Scientist: The surface this binder covers is mostly loops, bordered by short stretches of helix and strand, on a putative acetyltransferase from an unclassified Bradyrhizobium.

The target sequence is: MQLPIRIALDNPLDPQVRQMIAESDEYYAALYPAESNHLFDPVSLCAPNISFYAARRGNALIGFGAVVAIGGYGEIKRMFVDPKARGEGVGRQLLEEIERRAMVLGLPVLRLETGVRQPEAISLYRKHGFQEIAPFGNYKSDPLSIFMEKKLPMQLAN

The starting minibinder, 63 residues long, is: MEEKINFNEEEAEIFKEKIEWALESGVSKEDILDFVLENIEYFESEKLRKKILKFAYELLFGR

In silico complex, binder last:
Amino acid sequence: MQLPIRIALDNPLDPQVRQMIAESDEYYAALYPAESNHLFDPVSLCAPNISFYAARRGNALIGFGAVVAIGGYGEIKRMFVDPKARGEGVGRQLLEEIERRAMVLGLPVLRLETGVRQPEAISLYRKHGFQEIAPFGNYKSDPLSIFMEKKLPMQLAN
Amino acid sequence: MEEKINFNEEEAEIFKEKIEWALESGVSKEDILDFVLENIEYFESEKLRKKILKFAYELLFGR
Repeated sequence: MQLPIRIALDNPLDPQVRQMIAESDEYYAALYPAESNHLFDPVSLCAPNISFYAARRGNALIGFGAVVAIGGYGEIKRMFVDPKARGEGVGRQLLEEIERRAMVLGLPVLRLETGVRQPEAISLYRKHGFQEIAPFGNYKSDPLSIFMEKKLPMQLAN
Repeated sequence: MEEKINFNEEEAEIFKEKIEWALESGVSKEDILDFVLENIEYFESEKLRKKILKFAYELLFGR
């Protein structure tokens, strides 16, 4: 275990990234009903309000995650860790970077939807101060979904 | 007022880098221009919009 994990804004159009995005879509399609999201399209991940982060050891892609700035909150999307790199703190570091990004953007809260079949993700979010909430935005109640939020520290108005 | 999304100069520079990534990744110049025009509204500043558009045109069609 020689190379450190590096988290940075990354090109979702990179062939390695596109391949792992496709693998993650395949994985989630096996777990849940049909998904509709324009975030499938790597070009749409380049929109100004979306921050896409990759986790790498050297040149090896081992995970990614994004935050979508929506007026009043940030939504965490596309969280995925390469199964071969699980248990090494990759998800934690991605989440920490997303939280820092949200604070830079002035977002007061982060929100997310995750499936009930994602116990490692749920545990990660709880350990980082996320709490379960009702559905938000255009989400509706779904027994396969858990919705969570974390209020972020923000600079008070002068 | 404190809760505004902060699409400032730094965000514009990040968006320019994303435009470069799209070109380097083989996205057509027409598609890139359409994408920029569809997303330029995230920047309320006319100065930033002009800066982004100038950058995009020079990158795609300059020289």

How should I read the outcomes?

Colleague: All structures and outcomes are computed, with no experimental measurement behind them. Each round makes substitutions in the reference, meaning the best binder so far, and is compared with it.

Scientist: Round one is K4R+E11D. Binder K4 grazes target L105 and G106, while E11, in the binder's first helix, forms a salt bridge with target R101 and rests against L105. Which direction does predicted binding move?

Colleague: Sharply downward. R4 makes no lasting contact, and D11 keeps the salt bridge but loses target L105. Binder E3 also leaves target M154, and binder S25 loses its hydrogen bond to target N11. Aspartate may be too short to cover the leucine, though either substitution could contribute.

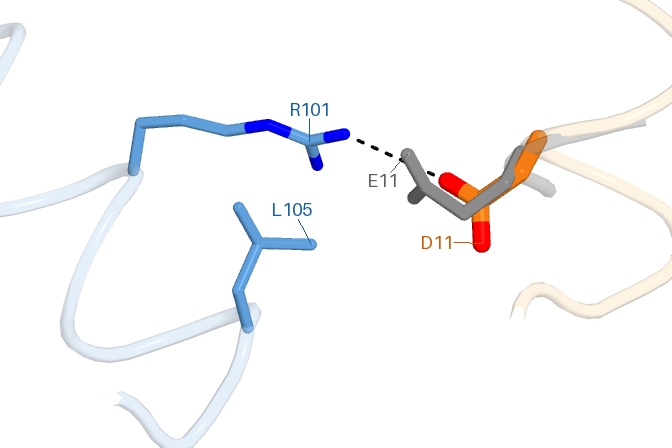
E11D beside target R101 and L105, with the old side chain gray, the new one orange and target residues blue. In every panel, a dashed line is a polar contact in that particular model; the description keeps to bonds found in a majority of the models.

Scientist: Binder S25, in the first helix, hydrogen-bonds to target N11 and touches L13; binder loop residue F43 lies against target P48. Does S25Y+F43I disrupt association?

Colleague: Yes, severely in the prediction, which finds no reliable bound arrangement. Tyrosine may be too bulky for the serine's place, and isoleucine may cover the proline less well than a flat ring.

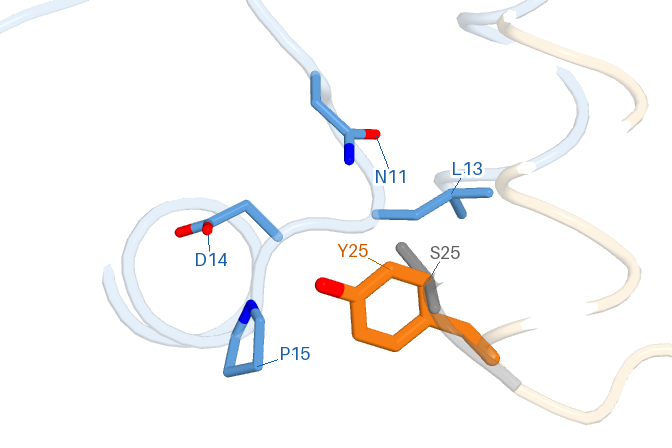
S25Y with target N11, L13, D14 and P15.

Scientist: Binder K16 and I40, in the first and second helices, have no persistent target contact. Is K16M+I40V likely to hurt the interaction?

Colleague: No, predicted binding stays about the same. Neither new side chain engages the target. Binder E3 loses target M154, suggesting that this contact matters little. The starting design remains the reference.

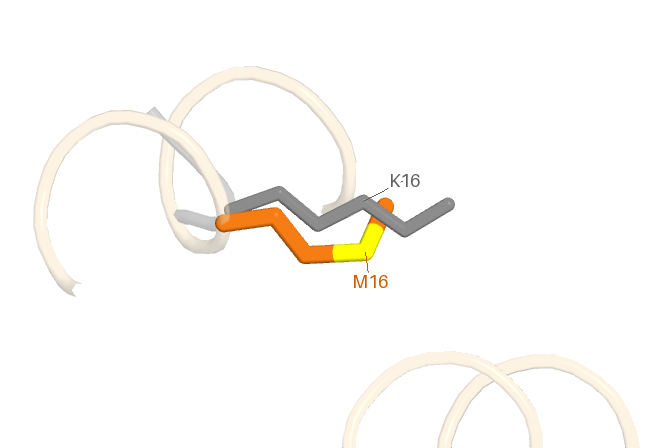
K16M, with no target residue near enough to draw.

Scientist: Binder E11 contacts target R101 and L105, and A22, along the same binder helix, only brushes target L13. Is E11L+A22M likely to gain or lose affinity?

Colleague: It is predicted to gain affinity, and becomes the reference. L11 sits against target L105, and M22 reaches target L13 and C46. Binder I5 also picks up target L105, and binder E10 takes over the salt bridge to target R101, while binder E3 loses target M154. Added nonpolar contact probably helps, but the two substitutions cannot be credited separately.

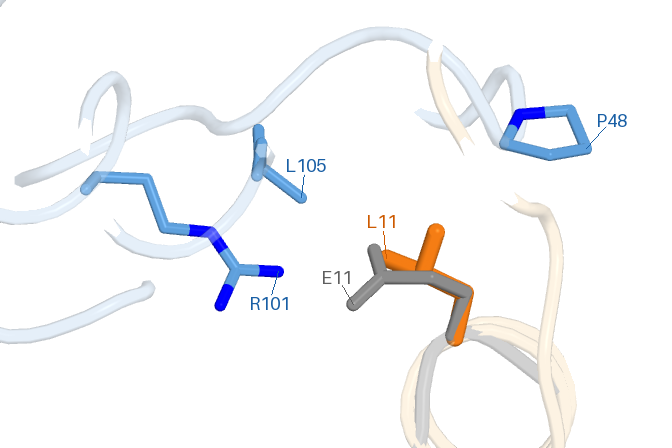
E11L with target P48, R101 and L105.

Scientist: Binder loop residue F7 covers target P48 and N49. K18, in the binder's first helix, touches target C46 and hydrogen-bonds to the backbone of target A47 and I50. Does F7Y+K18V leave binding unchanged?

Colleague: No, predicted binding falls steeply. Y7 moves to target V104, and V18 retains only target C46. Valine's side chain cannot donate hydrogen bonds, which plausibly compounds the displacement of the ring.

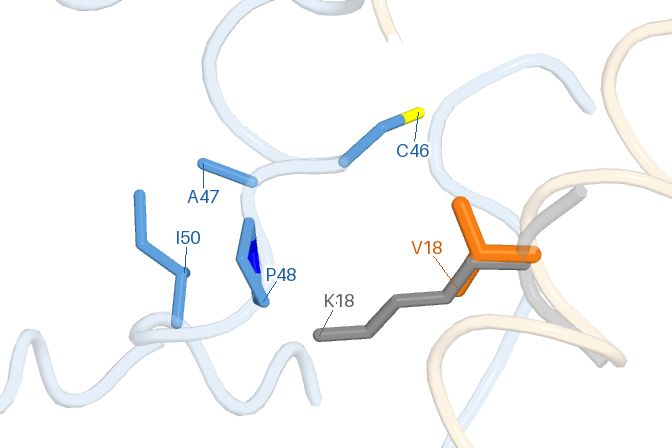
K18V with target C46, A47, P48 and I50.

Scientist: Binder loop residue N6 has no stable contact. Y42, in the binder's second helix, lies against target P48 and N49, hydrogen-bonding to the latter. Which way does binding move with N6P+Y42W?

Colleague: Downward, by prediction. P6 touches target L105, and W42 keeps both neighbours without the hydrogen bond. The contacts do not settle the cause; a stiffened loop or an oversized ring could be responsible.

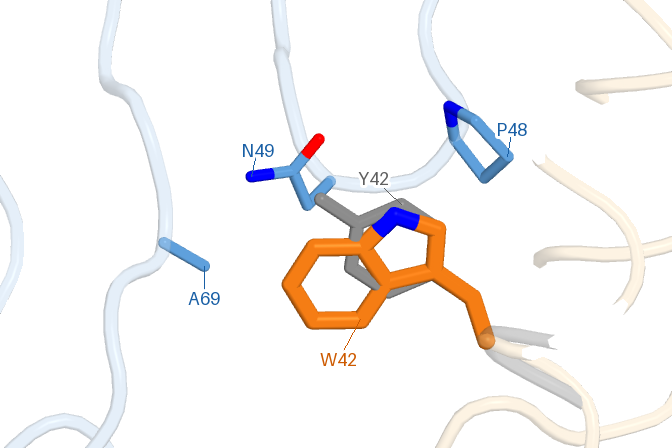
Y42W with target P48, N49 and A69.

Scientist: In the binder's first helix, W21 covers target D10, N11 and P12, and S25 meets target N11 and L13. In its second, F35 covers target V43, C46 and A47. Does W21N+S25L+F35E disrupt association?

Colleague: Yes, predicted association is far poorer, with no dependable placement of the binder. Replacing two broad aromatic side chains with polar ones probably removes much of the packing and puts a charge against a nonpolar patch.

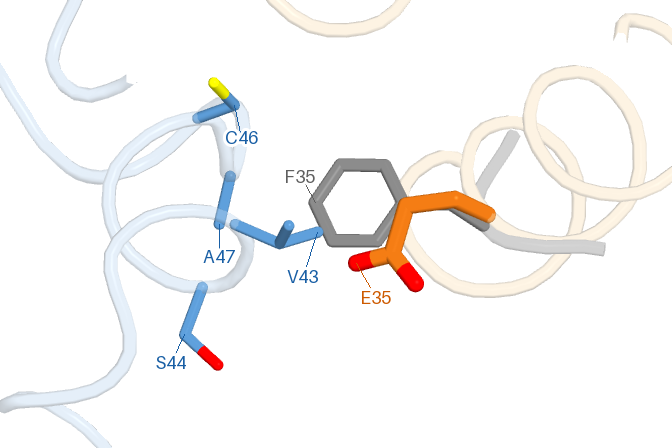
F35E overlaid on the reference pose, with target V43, S44, C46 and A47.

Scientist: Binder K18 bonds to the target backbone at A47 and I50, and binder Y42 holds target P48 and N49. Is K18Y+Y42Q likely to hurt the interaction?

Colleague: Yes, it is predicted to hurt badly. Y18 touches target L9, P12 and C46 and bonds to the backbone of target I50 and F52, but Q42 scarcely reaches the old partners. Binder E3 gains a backbone hydrogen bond with target G72, binder W21 trades target P12 for L9, and binder I5 loses target L105. The new contacts apparently cannot repay the lost ring and shifted fit.

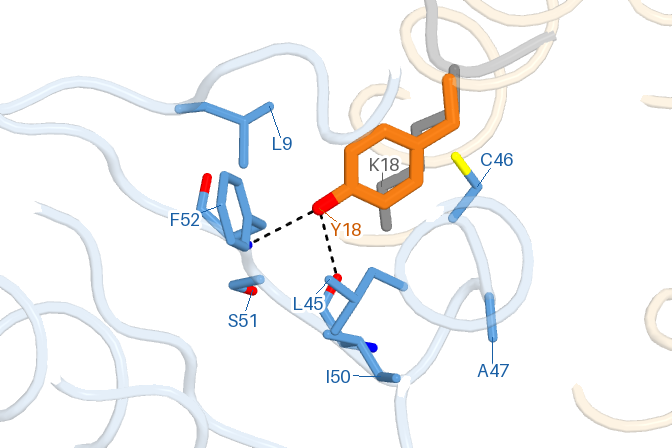
K18Y with target residues including L9, C46, I50 and F52.

Scientist: Binder L11 touches target L105, and binder I14, a helical turn away, skims target L9 and R101. Binder N39, in the second helix, meets target P48. Should L11I+I14F+N39H gain or lose affinity?

Colleague: It is expected to lose a great deal, and no trustworthy complex emerges. Two added rings and altered branching might crowd the interface, but there are no contacts to confirm that.

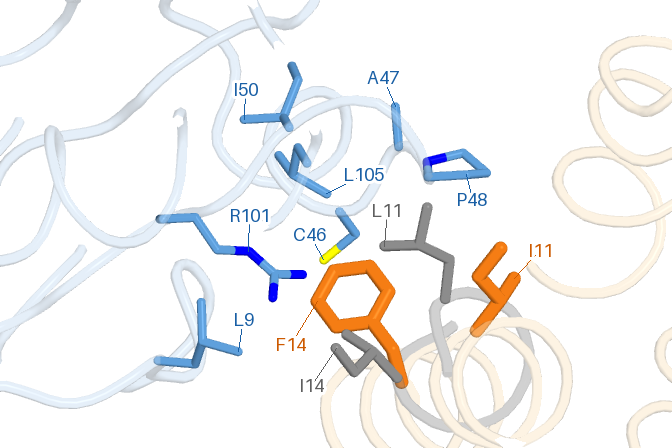
I14F and L11I overlaid on the reference pose, with target residues including L9, R101 and L105.

Scientist: Binder M22 contacts target L13 and C46. In the binder's loops, V27 grazes target L13 and F43 meets target P48. Does M22L+V27A+F43L leave binding unchanged?

Colleague: No, computed binding drops sharply, leaving the binder's position uncertain. All three side chains get shorter, so they may no longer reach their partners.

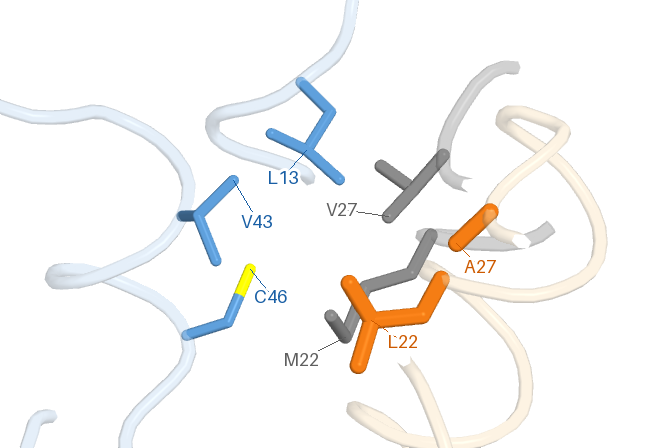
M22L and V27A with target L13, V43 and C46.

Scientist: Binder F7 and F43 both contact target P48, while binder F35 covers target V43, C46 and A47. Where does binding go with F7Y+F35R+F43R?

Colleague: Far downward in the prediction, without a settled bound structure. Charged arginines are probably poor replacements for phenylalanines on this largely nonpolar surface.

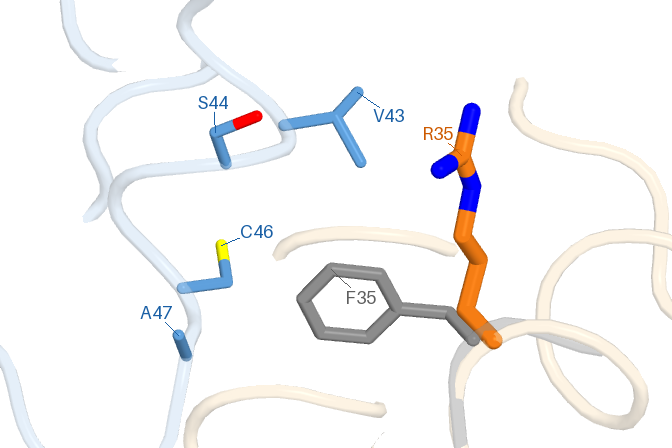
F35R overlaid on the reference pose, with target V43, S44, C46 and A47.

Scientist: Binder loop residue E3 now just brushes target G72 and P108, and binder F43 rests on target P48. Does E3M+F43W disrupt association?

Colleague: Yes, modelled association suffers greatly, and no convincing placement is found. Tryptophan may be too large despite being aromatic, although E3M could share the blame.

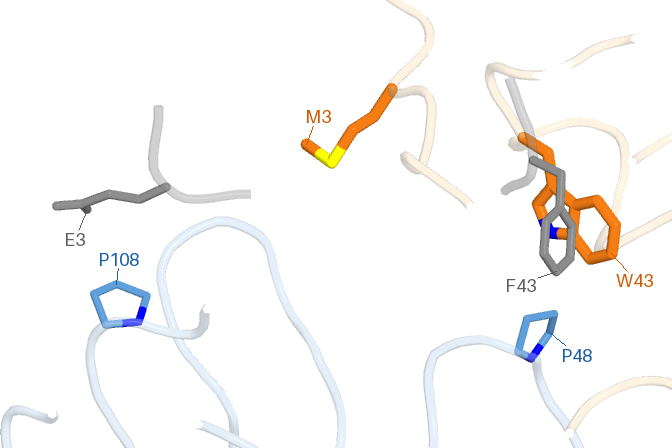
E3M and F43W overlaid on the reference pose, with target P48 and P108.

Scientist: Take binder E3 again, lightly touching target G72 and P108, with binder M22 on target L13 and C46, and binder Y42 on target P48 and N49. Is E3W+M22W+Y42N likely to hurt?

Colleague: Yes, the predicted interaction is much weaker, with no reliable geometry. The tryptophans may be hard to accommodate, while asparagine removes a ring from target P48.

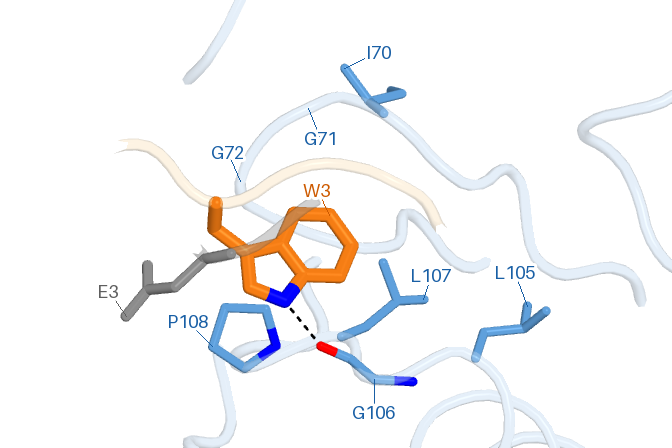
E3W with target residues including G72, L107 and P108.

Scientist: Binder loop residue I5 nestles among target A69, L105 and L107, and binder F15, in the first helix, touches target P48. Would I5L+F15V gain or lose affinity?

Colleague: It is predicted to lose heavily, and the binder cannot be placed with confidence. Valine probably falls short of the proline, and leucine's shape may suit the nonpolar patch less well.

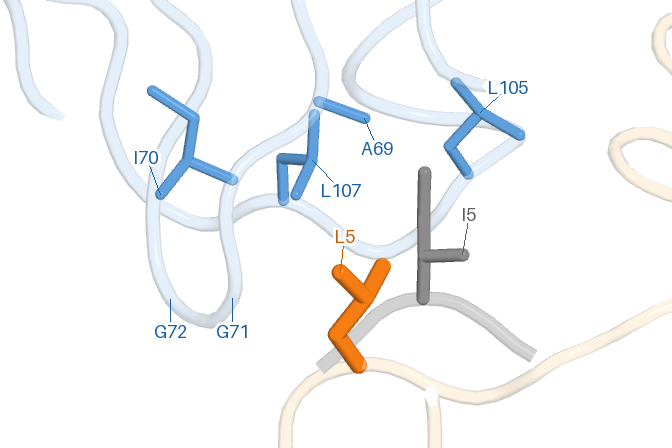
I5L with target residues including A69, L105 and L107.

Scientist: Binder K18 bonds to the backbone of target A47 and I50, and binder W21 spans target D10 through P12. Does K18W+W21Y leave binding unchanged?

Colleague: No, expected binding goes far down, with no well-defined complex. Tryptophan is unlikely to reproduce the bonds of a slender, flexible lysine, and tyrosine offers the target loop a smaller face.

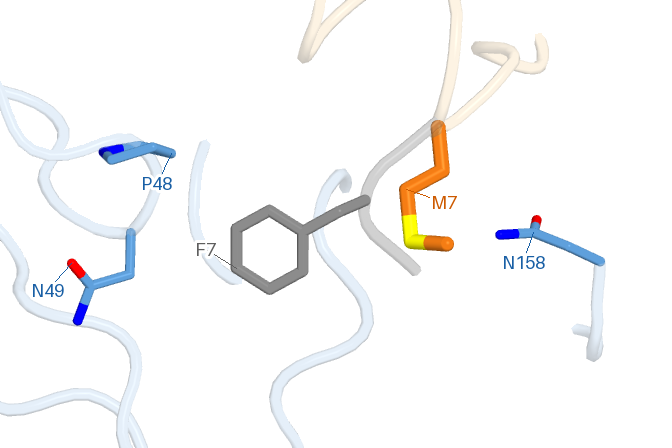
F7M overlaid on the reference pose, with target P48, N49 and N158.

Scientist: That takes round sixteen ahead of round fifteen, which starts from the same reference. There, binder F7 covers target P48 and N49, and binder F43 also meets target P48. Which direction does binding move with F7M+F43K?

Colleague: Steeply downward, by prediction, and the bound arrangement is unresolved. Two rings around the proline give way to flexible chains, one charged, which probably weakens its enclosure.

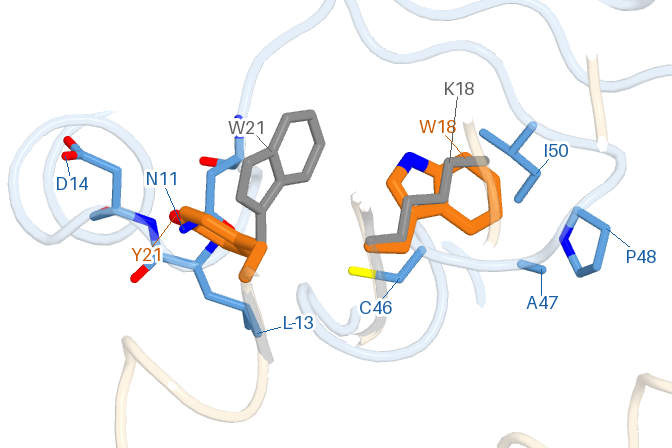
K18W and W21Y overlaid on the reference pose, with target residues including N11, C46, A47 and I50.

Scientist: Binder I14 skims target L9 and R101, binder S25 hydrogen-bonds to target N11, and binder Y42 hydrogen-bonds to target N49. Does I14E+S25A+Y42F disrupt association?

Colleague: No, predicted association improves, and this becomes the reference. E14 forms the salt bridge to target R101 in place of binder E10. A25 keeps target L13, and F42 keeps target P48 and N49, while binder M22 loses target C46. Both hydrogen bonds seem dispensable when the packing stays, and the salt bridge may be better placed, though no substitution is tested alone.

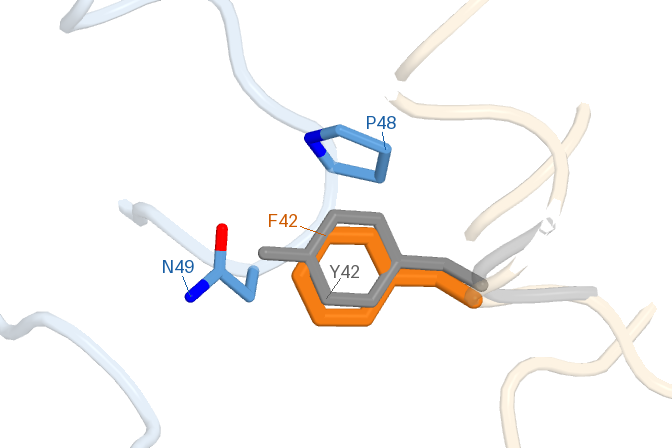
Y42F with target P48 and N49.

Scientist: Which design is best overall?

Colleague: The one carrying E11L+I14E+A22M+S25A+Y42F. Its interface is modelled confidently, and its predicted binding is far better than the starting design's.

Its sequence is: MEEKINFNEELAEEFKEKIEWMLEAGVSKEDILDFVLENIEFFESEKLRKKILKFAYELLFGR

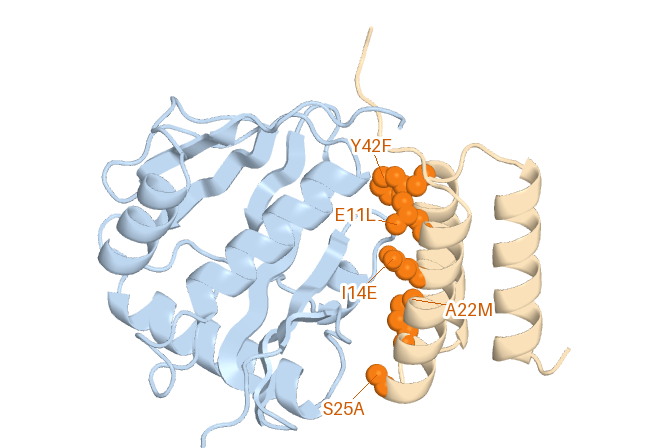
The final complex, with the target pale blue, the binder pale orange and side chains that differ from the start as orange spheres.

Scientist: What does this target want from a binder?

Colleague: The predictions favor aromatic rings around target P48, supplied by binder F7, F15, F42 and F43, with N39 alongside. They also favor binder K18 bonding to the target backbone, binder W21 across target D10 through P12, and binder F35 on target V43, S44, C46 and A47. At the edges, they favor nonpolar binder I5 and L11 against target L105, binder M22 and a small A25 against target L13, and an acidic side chain within reach of target R101.

They disfavor shrinking, enlarging or charging the main aromatic side chains, replacing the lysine, and adding bulk at binder position 25. Because the substitutions always come in combination, each of these preferences is an inference.